# A minibinder against UDP-N-acetylmuramate–L-alanine ligase

Target, from Bacillota: MEEGLGSFRGAGRRFEHKGSLNGAEVYDDYAHHPGELKALLSAARQMDYGRIICAFQPHTYTRTKALFNDFAQVLREPDLTLLAEIYAAREDNTIGISSGDLAREIPGSEYYPTLEAVTDRLRALARPGDLILTVGAGDIYTVGEALVK

Starting binder, 87 residues: QSSSSSSSEERRRRALLIYLRGLLQKFLDGRGDPLYPSFSYEDLKAAAKSLLSEDDHYSDFLDPGFEFEDEEEFYEFAERLLELLKQ

The two are predicted to dock like this:
């Protein structure tokens, strides 16, 4: 029997359970627009976890600048937001914007310039009752994979 | 306690439906916005499979060979699913 047709995996990283780390549950999601983040975080609250940790990688410099205030607002909703550096895709950063700029607008958030640093931080944070979301259309999914190996 | 075995699964299913409703609403609100990513055809079919039954007049979309004729038909179907998710 064929598997995967219409599966959550075939839907491309939408609220995808990856596994567990130190009693925390790790999910990956392709969300990269503030509206998508709002929907994702609303759903995450229904899962009855004690703490929601969102590791977000913005996708492209242009989108991050254009939607900056909306991102800063929605990314206050998790209990803790980690910001990975903007995934450039095929853009040059002529604008000079960074995820660090975004983190400065989100009280309590943390900025990490590399995915390795994000991964190390999540390993140190993870405890029972945590929901960890790795979120973004770039390569942040590799963090989620590394956490559950 | 047969009903208790699915309470965690039911909570996850409800969370997923809430997510799909929110995604679909934001996708429809953002129609024509180049910065907003499209709600994929595969996402839409997956949502439809969770909501439609054999007695729903929209069930033709569950046919493996089904294709929308144009973008307007795609958006009309998306609006229909959103209404079902609000129930």

The target is an enzyme of bacterial cell wall synthesis. Its site includes a helix bearing Gly35, Glu36, Ala39, Leu40, Ala43 and Gln46, flanked by loop residues Arg14, Phe15, His33 and Met47 and strand residues Tyr27 and Asp29. The binder lays its first helix along this surface, reaches the target's His33, Arg63 and Leu67 with a loop, and approaches the target's Arg14 with its second helix.

All structures and outcomes here are computed predictions, not measurements, and real binding may differ. Each step mutates the working design, meaning the best design so far, and is judged against it.

## The second helix and the loop before it

Step 1 changes serine 50 to glutamine in the binder's second helix, where the serine has no lasting contact with the target. The mutation is predicted to help binding and is carried forward. The binder settles into a new position, with Gln50 resting against the target's Gly12 and Arg14 and hydrogen bonding to the Arg14 backbone. The longer side chain probably spans a gap that serine cannot.

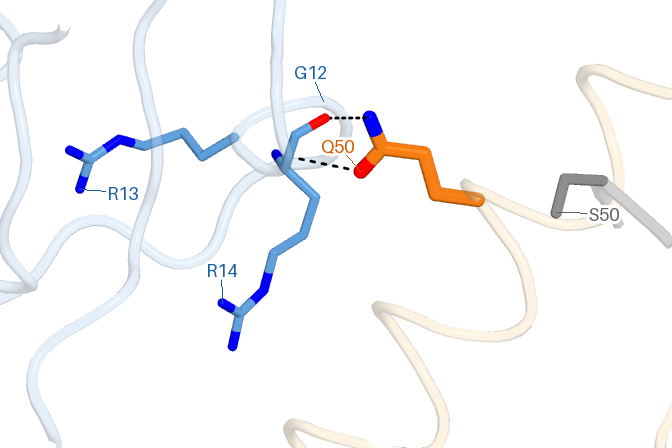
Serine 50 to glutamine, with the old side chain gray, the new one orange, and target Gly12, Arg13 and Arg14 blue. Each close-up shows one of several predicted models, with close polar atoms joined by dashes; the text follows the consensus of the predictions, so the two can differ.

Step 2 changes phenylalanine 39 to glutamate in the binder's loop, replacing a ring that lies against the target's His33 and Glu36. In this variant, modelled binding is about as strong as in the working design, which is kept. Glu39 finds no stable partner, suggesting that the ring's contacts contribute little.

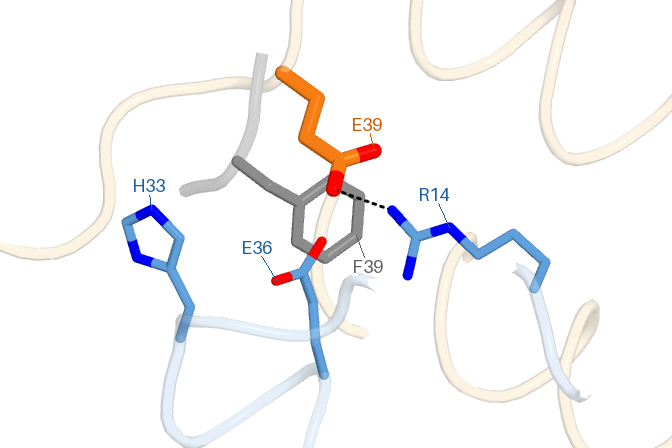
Phenylalanine 39 to glutamate, near target Arg14, His33 and Glu36.

## Around the target's Arg14

Step 3 changes tyrosine 19 to isoleucine in the first helix. The tyrosine hydrogen bonds to the target's Arg14 and Asp29 and nestles among its Phe15, Ala39, Leu40 and Ala43. Predicted affinity is severely compromised. The binder moves, and Ile19 keeps nonpolar contact with target Phe15, Leu40 and Ala43 but cannot supply the hydrogen bonds. Hydrophobic bulk alone appears insufficient in this partly polar pocket.

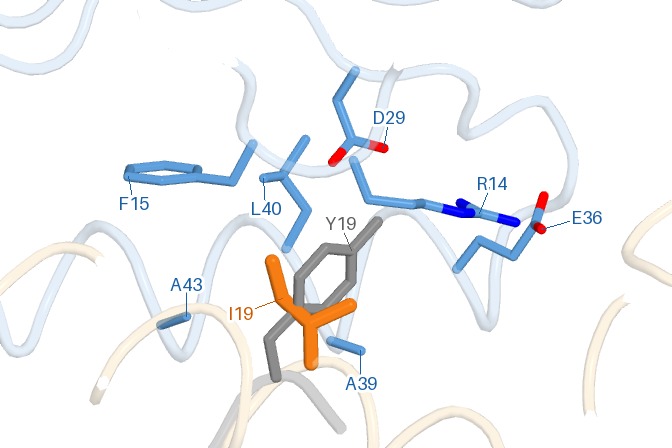
Tyrosine 19 to isoleucine, among target Arg14, Phe15, Asp29, Leu40 and Ala43.

Step 4 changes the same hydrogen-bonding tyrosine 19 to lysine. The mutation is expected to make a far looser binder than the working design. No reliable placement on the target emerges, so there are no new contacts to interpret. A flexible, charged chain is plausibly a poor substitute for a flat ring in these surroundings.

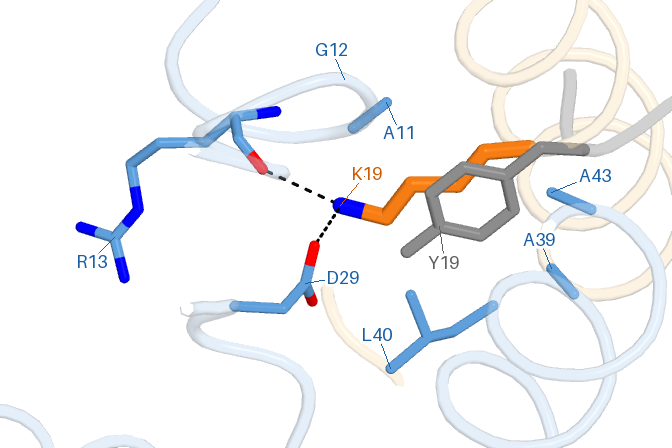
Tyrosine 19 to lysine, with target Asp29, Ala39, Leu40 and Ala43.

Step 5 combines leucine 23 to isoleucine in the first helix with aspartate 43 to glutamate in the second. In the working design, the leucine touches the target's Glu36 and Ala39, and the aspartate forms a salt bridge with its Arg9. The pair is computed to reduce affinity. Ile23 keeps the same partners as the binder shifts, while Glu43 loses the bridge and only grazes target Ala11 and Arg14. The lost charge pairing may be responsible, though the two mutations cannot be separated here.

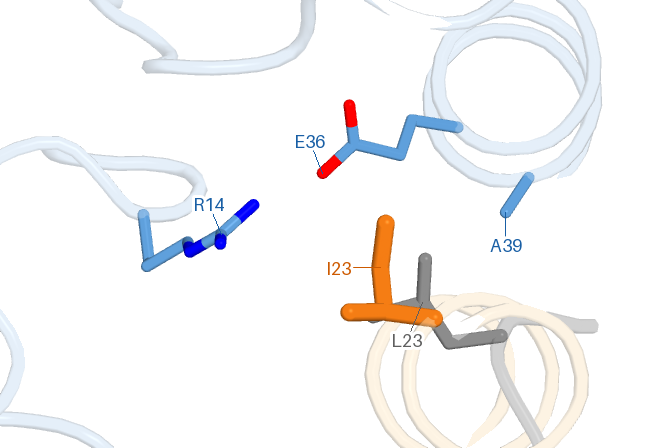
Leucine 23 to isoleucine, beside target Arg14, Glu36 and Ala39.

Step 6 changes aspartate 43 to glycine, removing the side chain that pairs with target Arg9. In the prediction, this seems to hurt binding. Gly43 holds no contact, and the repositioned binder loses others, including that of its Ala47 with target Arg14. Both the missing bridge and glycine's tendency to loosen a helix could contribute.

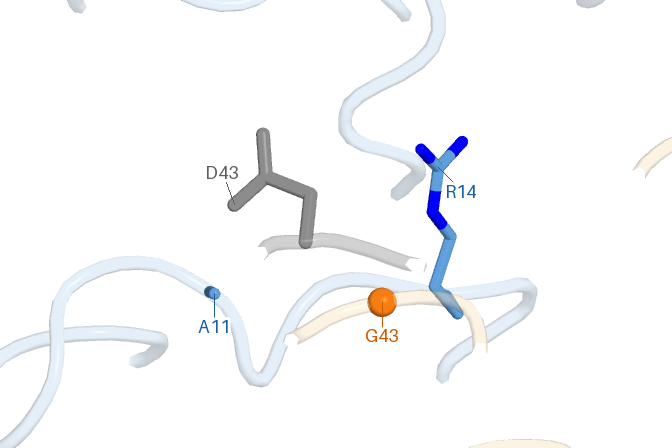
Aspartate 43 to glycine, with target Ala11 and Arg14.

Step 7 pairs tyrosine 19 to glutamate with lysine 26 to histidine, both in the first helix. The tyrosine links the target's Arg14 and Asp29, and the lysine rests on its Gly35. The modelled association is weaker than in the working design. In an altered orientation, His26 touches target His33, Gly35 and Glu36, while Glu19 meets target Ala39 and Leu40 but brings its negative charge close to Asp29. Repulsion and the loss of the tyrosine's bonds are plausible causes, although the histidine's share is unknown.

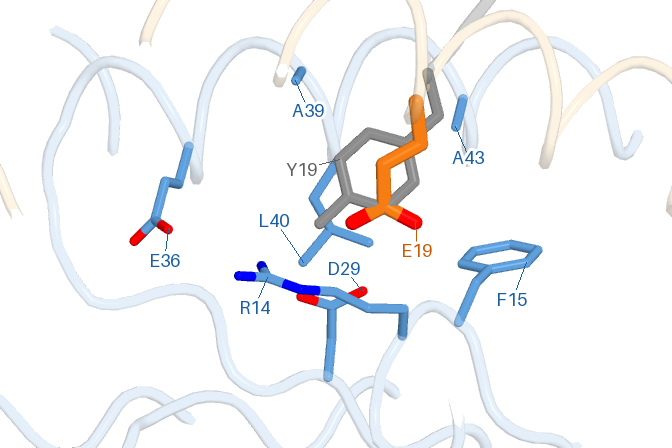
Tyrosine 19 to glutamate, among target Arg14, Asp29, Ala39 and Leu40.

Step 8 changes aspartate 43 to glutamine, exchanging the partner of target Arg9 for a neutral amide. Predicted affinity falls sharply. Gln43 merely brushes the target's Tyr30, and the binder's Ala47 and Gln50 lose contact with target Arg14 and Gly12, respectively. Every replacement at position 43 forfeits the salt bridge, but the contacts do not clearly explain why glutamine costs more than glycine.

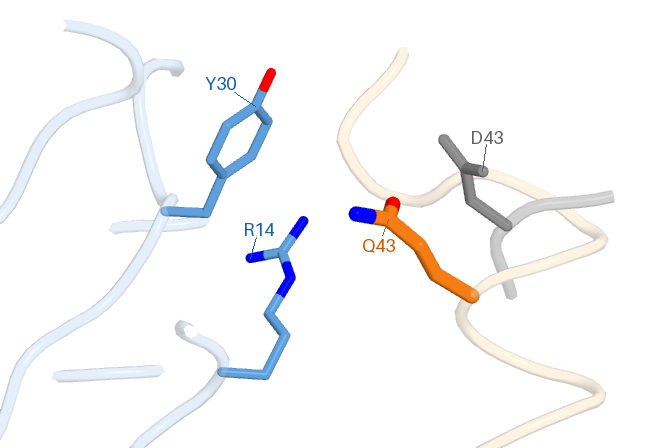
Aspartate 43 to glutamine, with target Arg14 and Tyr30.

Step 9 changes phenylalanine 39 to alanine, trimming the loop side chain that meets target His33 and Glu36. The binder is expected to be neither tighter nor looser, and the mutation is not kept. Ala39 makes only glancing contact with target Glu36, again suggesting that the ring is dispensable.

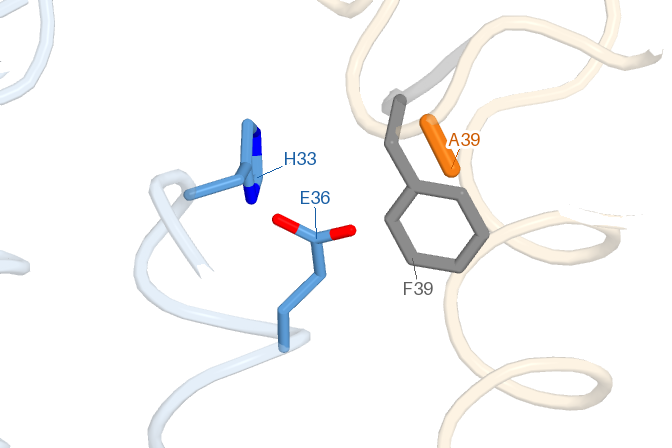
Phenylalanine 39 to alanine, beside target His33 and Glu36.

## Where helix meets helix

Step 10 changes alanine 15 to tryptophan in the first helix, where the methyl group sits against the target's Ala43 and Met47. The computed effect is strongly affinity-reducing. Trp15 reaches further, adding target Phe15, Tyr27, Ala44, Tyr49 and Leu131, but the binder is displaced: its Arg12 leaves target Met47 and its Tyr19 leaves target Ala43. The large ring probably acts as a wedge, gaining local contact at the expense of the overall fit.

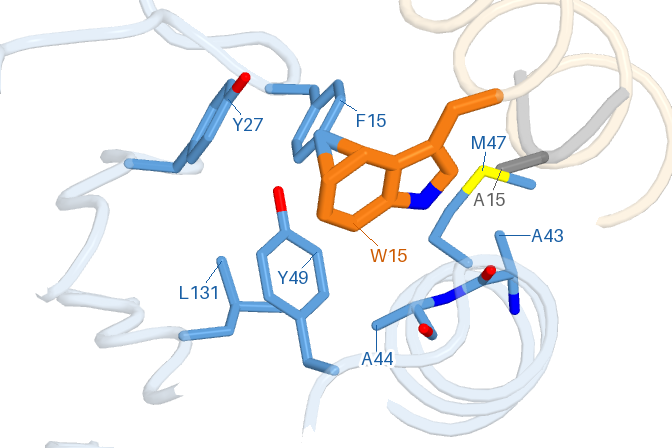
Alanine 15 to tryptophan, among target Phe15, Tyr27, Ala43, Met47 and Tyr49.

Step 11 changes leucine 23 to phenylalanine, enlarging the residue that touches target Glu36 and Ala39. This is predicted to hurt binding greatly. Phe23 lies against the target's Arg14 and Glu36, the binder moves, and its Tyr19 loses the hydrogen bond to target Arg14 and the contact with target Ala39. The added ring appears to disturb the tyrosine one helical turn away.

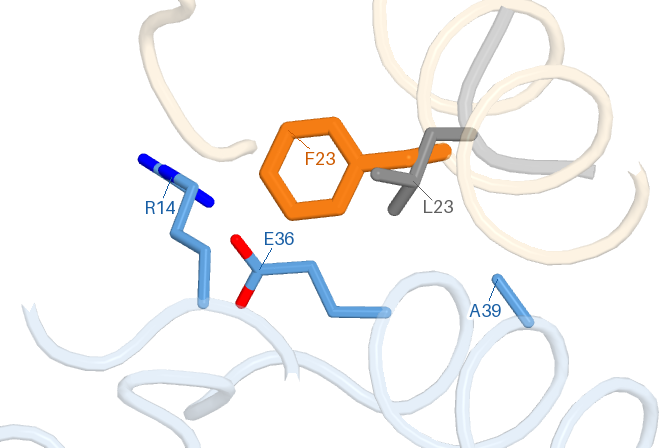
Leucine 23 to phenylalanine, beside target Arg14, Glu36 and Ala39.

Step 12 changes glycine 22 to valine, at a point where the first helix just skims target Ala39. In this variant, modelled binding is far weaker than in the working design. Val22 now presses on that alanine, but the binder shifts, separating its Tyr19 from target Ala43 and its Leu23 from target Ala39. The helices probably approach too closely here to admit a branched side chain.

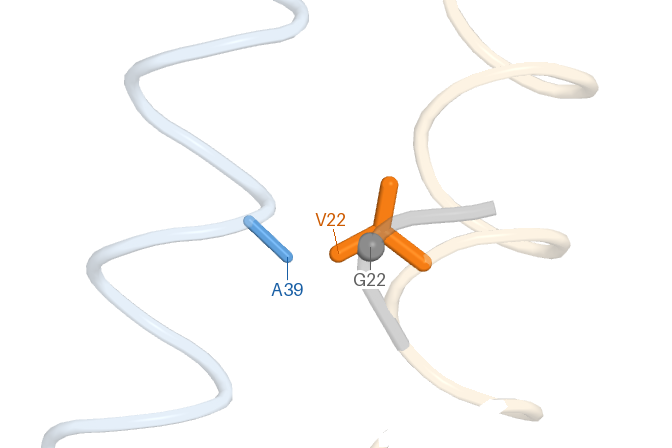
Glycine 22 to valine, opposite target Ala39.

Step 13 combines alanine 15 to glycine with lysine 26 to isoleucine. The alanine contacts the target's Ala43 and Met47, and the lysine its Gly35. Predicted affinity is improved, and both mutations join Gln50 in the working design. Gly15 makes only light contact, and Ile26 stays on target Gly35. As the binder reseats, its Arg11 gains a salt bridge with target Asp48, and its Arg12 meets target Phe15 and hydrogen bonds to target Tyr27, while some other contacts lapse. The new seating may explain the gain, but neither mutation can be credited alone.

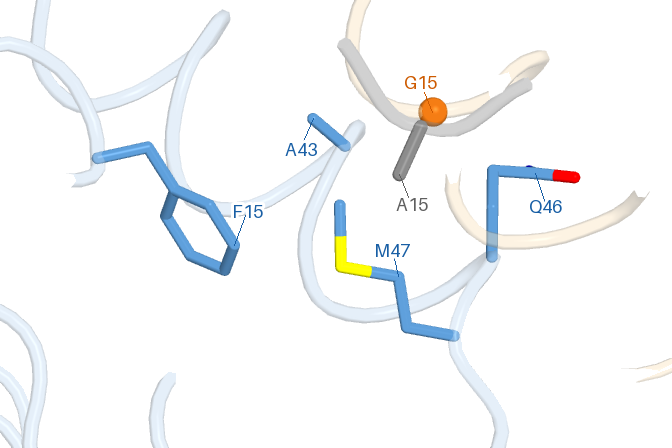
Alanine 15 to glycine, with target Phe15, Ala43, Gln46 and Met47.

Step 14 changes glycine 15 to glutamine, where the glycine lightly meets target Ala43, Gln46 and Met47. The result is expected to be a looser binder. Gln15 contacts the target's Phe15, Ala43 and Met47 and hydrogen bonds to the Ala43 backbone, yet the binder's Arg12 trades its bond with target Tyr27 for one with the Phe15 backbone. As with tryptophan, bulk here seems to disrupt neighbouring interactions.

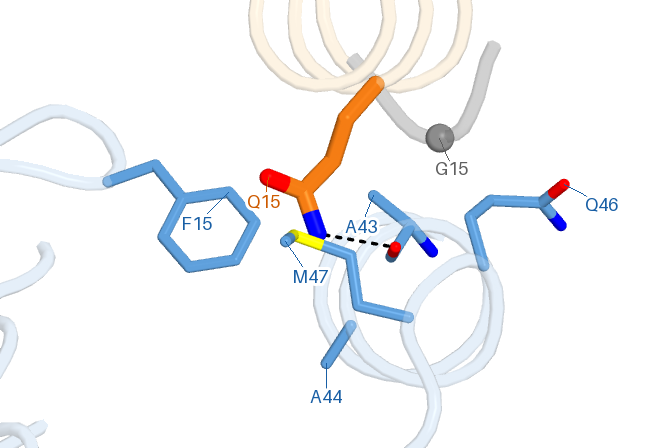
Glycine 15 to glutamine, among target Phe15, Ala43 and Met47.

## Loops and polar contacts

Step 15 changes tyrosine 36 to lysine in the binder's loop, where the ring leans on target His33. The mutation is computed to lower affinity. Lys36 hardly reaches the target's His33 and Arg63. An aromatic face probably suits the histidine better than a flexible chain that also carries positive charge toward an arginine.

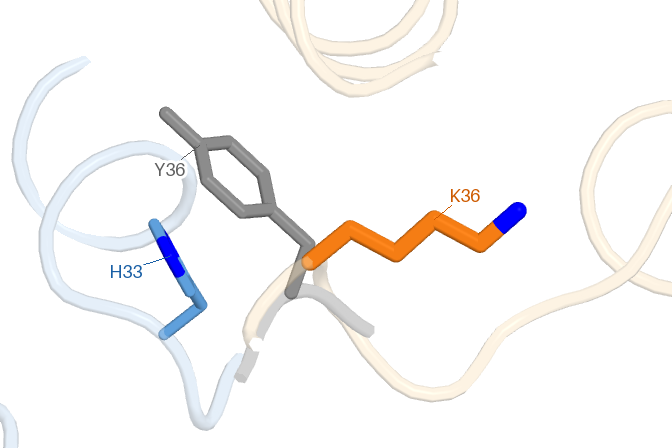
Tyrosine 36 to lysine, beside target His33.

Step 16 combines lysine 45 to glutamate with glutamine 50 to glutamate in the second helix. The lysine has no persistent target contact, whereas the glutamine hydrogen bonds to the backbone of target Gly12 and Arg14. The pair seems not to matter for predicted binding, and the working design stands. The binder shifts, and neither glutamate engages the target steadily. The glutamine's bonds may be dispensable by this stage, or their loss may be offset in a way the contacts do not show.

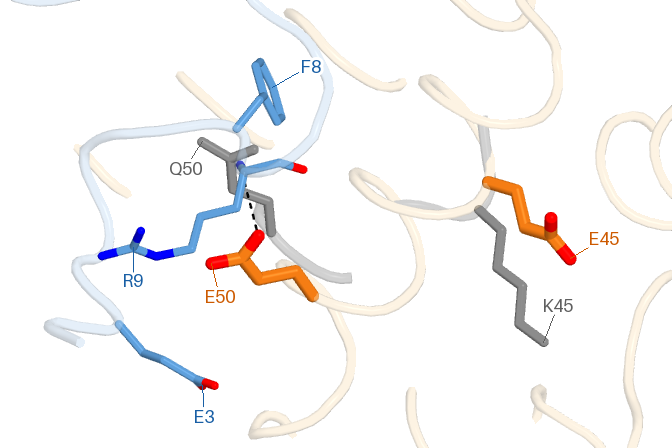
Glutamine 50 to glutamate and lysine 45 to glutamate, with target Glu3, Phe8 and Arg9.

Step 17 changes tyrosine 19 to asparagine. The tyrosine still bonds to the target's Arg14 and Asp29 and touches its Ala39 and Leu40. The variant's modelled hold on the target is far weaker. Asn19 bonds instead to the backbone of target Leu40, and the binder's Arg11 loses its salt bridge with target Asp48. Asparagine is polar but probably too short to reach the tyrosine's partners and too small to fill its place.

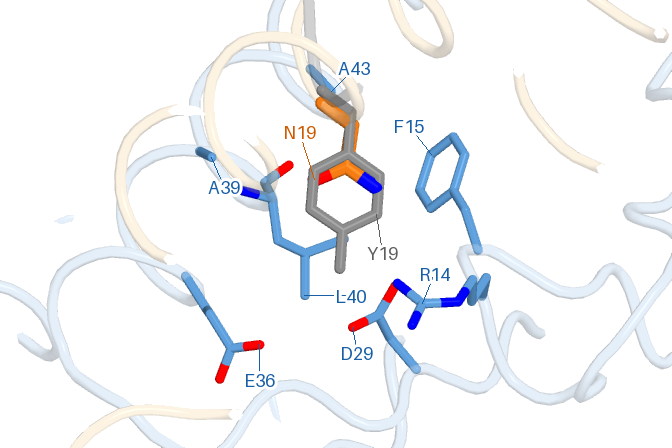
Tyrosine 19 to asparagine, among target Arg14, Asp29, Ala39 and Leu40.

Step 18 changes phenylalanine 66 to leucine at a binder loop position with no sustained target contact. Predicted affinity rises, and the mutation enters the working design. Leu66 also stays off the target, although the binder's Arg12 regains contact with target Met47. An indirect effect through the binder's own fold is possible, but the contacts do not establish a cause.

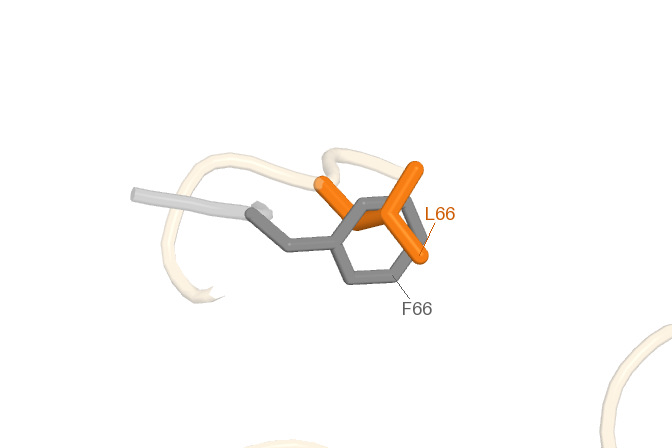
Phenylalanine 66 to leucine, with no target residue near enough to draw.

Step 19 changes phenylalanine 39 to glutamate in a working design where this ring no longer has a regular target partner. The mutation is expected to loosen binding and is not kept. Glu39 forms a salt bridge with target Arg14 but lies near the like-charged target Glu36, and the binder's Arg12 loses target Met47. These costs may outweigh the bridge. In step 2 the same glutamate stayed unengaged, which may be why it made little difference there.

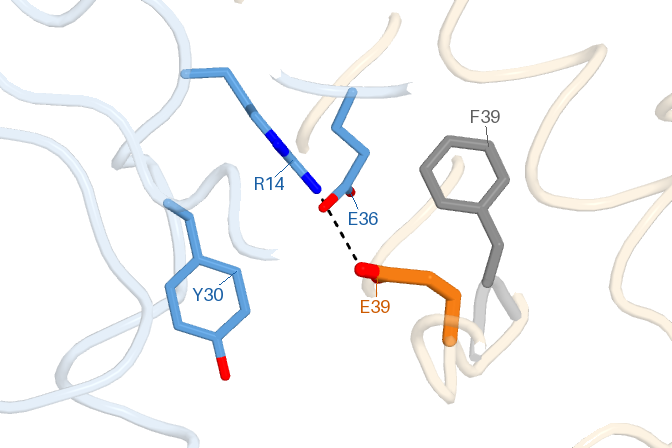
Phenylalanine 39 to glutamate, near target Arg14, Tyr30 and Glu36.

## The interface as a whole

The best design comes from step 18 and carries serine 50 to glutamine, alanine 15 to glycine, lysine 26 to isoleucine and phenylalanine 66 to leucine. It is predicted to bind far better than the starting design, and its interface is modelled with confidence.

Final binder: QSSSSSSSEERRRRGLLIYLRGLLQIFLDGRGDPLYPSFSYEDLKAAAKQLLSEDDHYSDFLDPGLEFEDEEEFYEFAERLLELLKQ

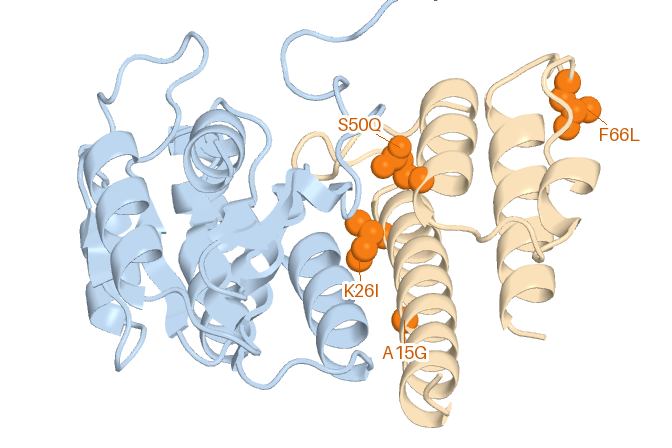
The final complex, with the target pale blue, the binder pale orange and the side chains that differ from the start as orange spheres.

The predictions favor a binder anchored by Tyr19, whose ring lies on the target's Ala39 and Leu40 while its hydroxyl bonds to the target's Arg14 and Asp29. On the same helix, they favor very small residues at positions 15 and 22, and leucine over phenylalanine at 23. Isoleucine at 26 is supported only together with glycine at 15. The binder's Arg11 and Arg12 add polar links to target Asp48 and Tyr27, and its Leu16 covers target Phe15 and Met47.

Beyond that helix, the predictions favor an aromatic residue at binder position 36, against target His33, and leucine at 66, outside the interface. Glutamine at 50 helps early but appears replaceable later. Aspartate at 43 is preferred to every alternative tried, although its salt bridge is absent from the final interface, and position 39 needs no ring. The changes to avoid are replacing Tyr19, adding bulk where the helices meet, and bringing a carboxylate close to the target's Asp29 or Glu36.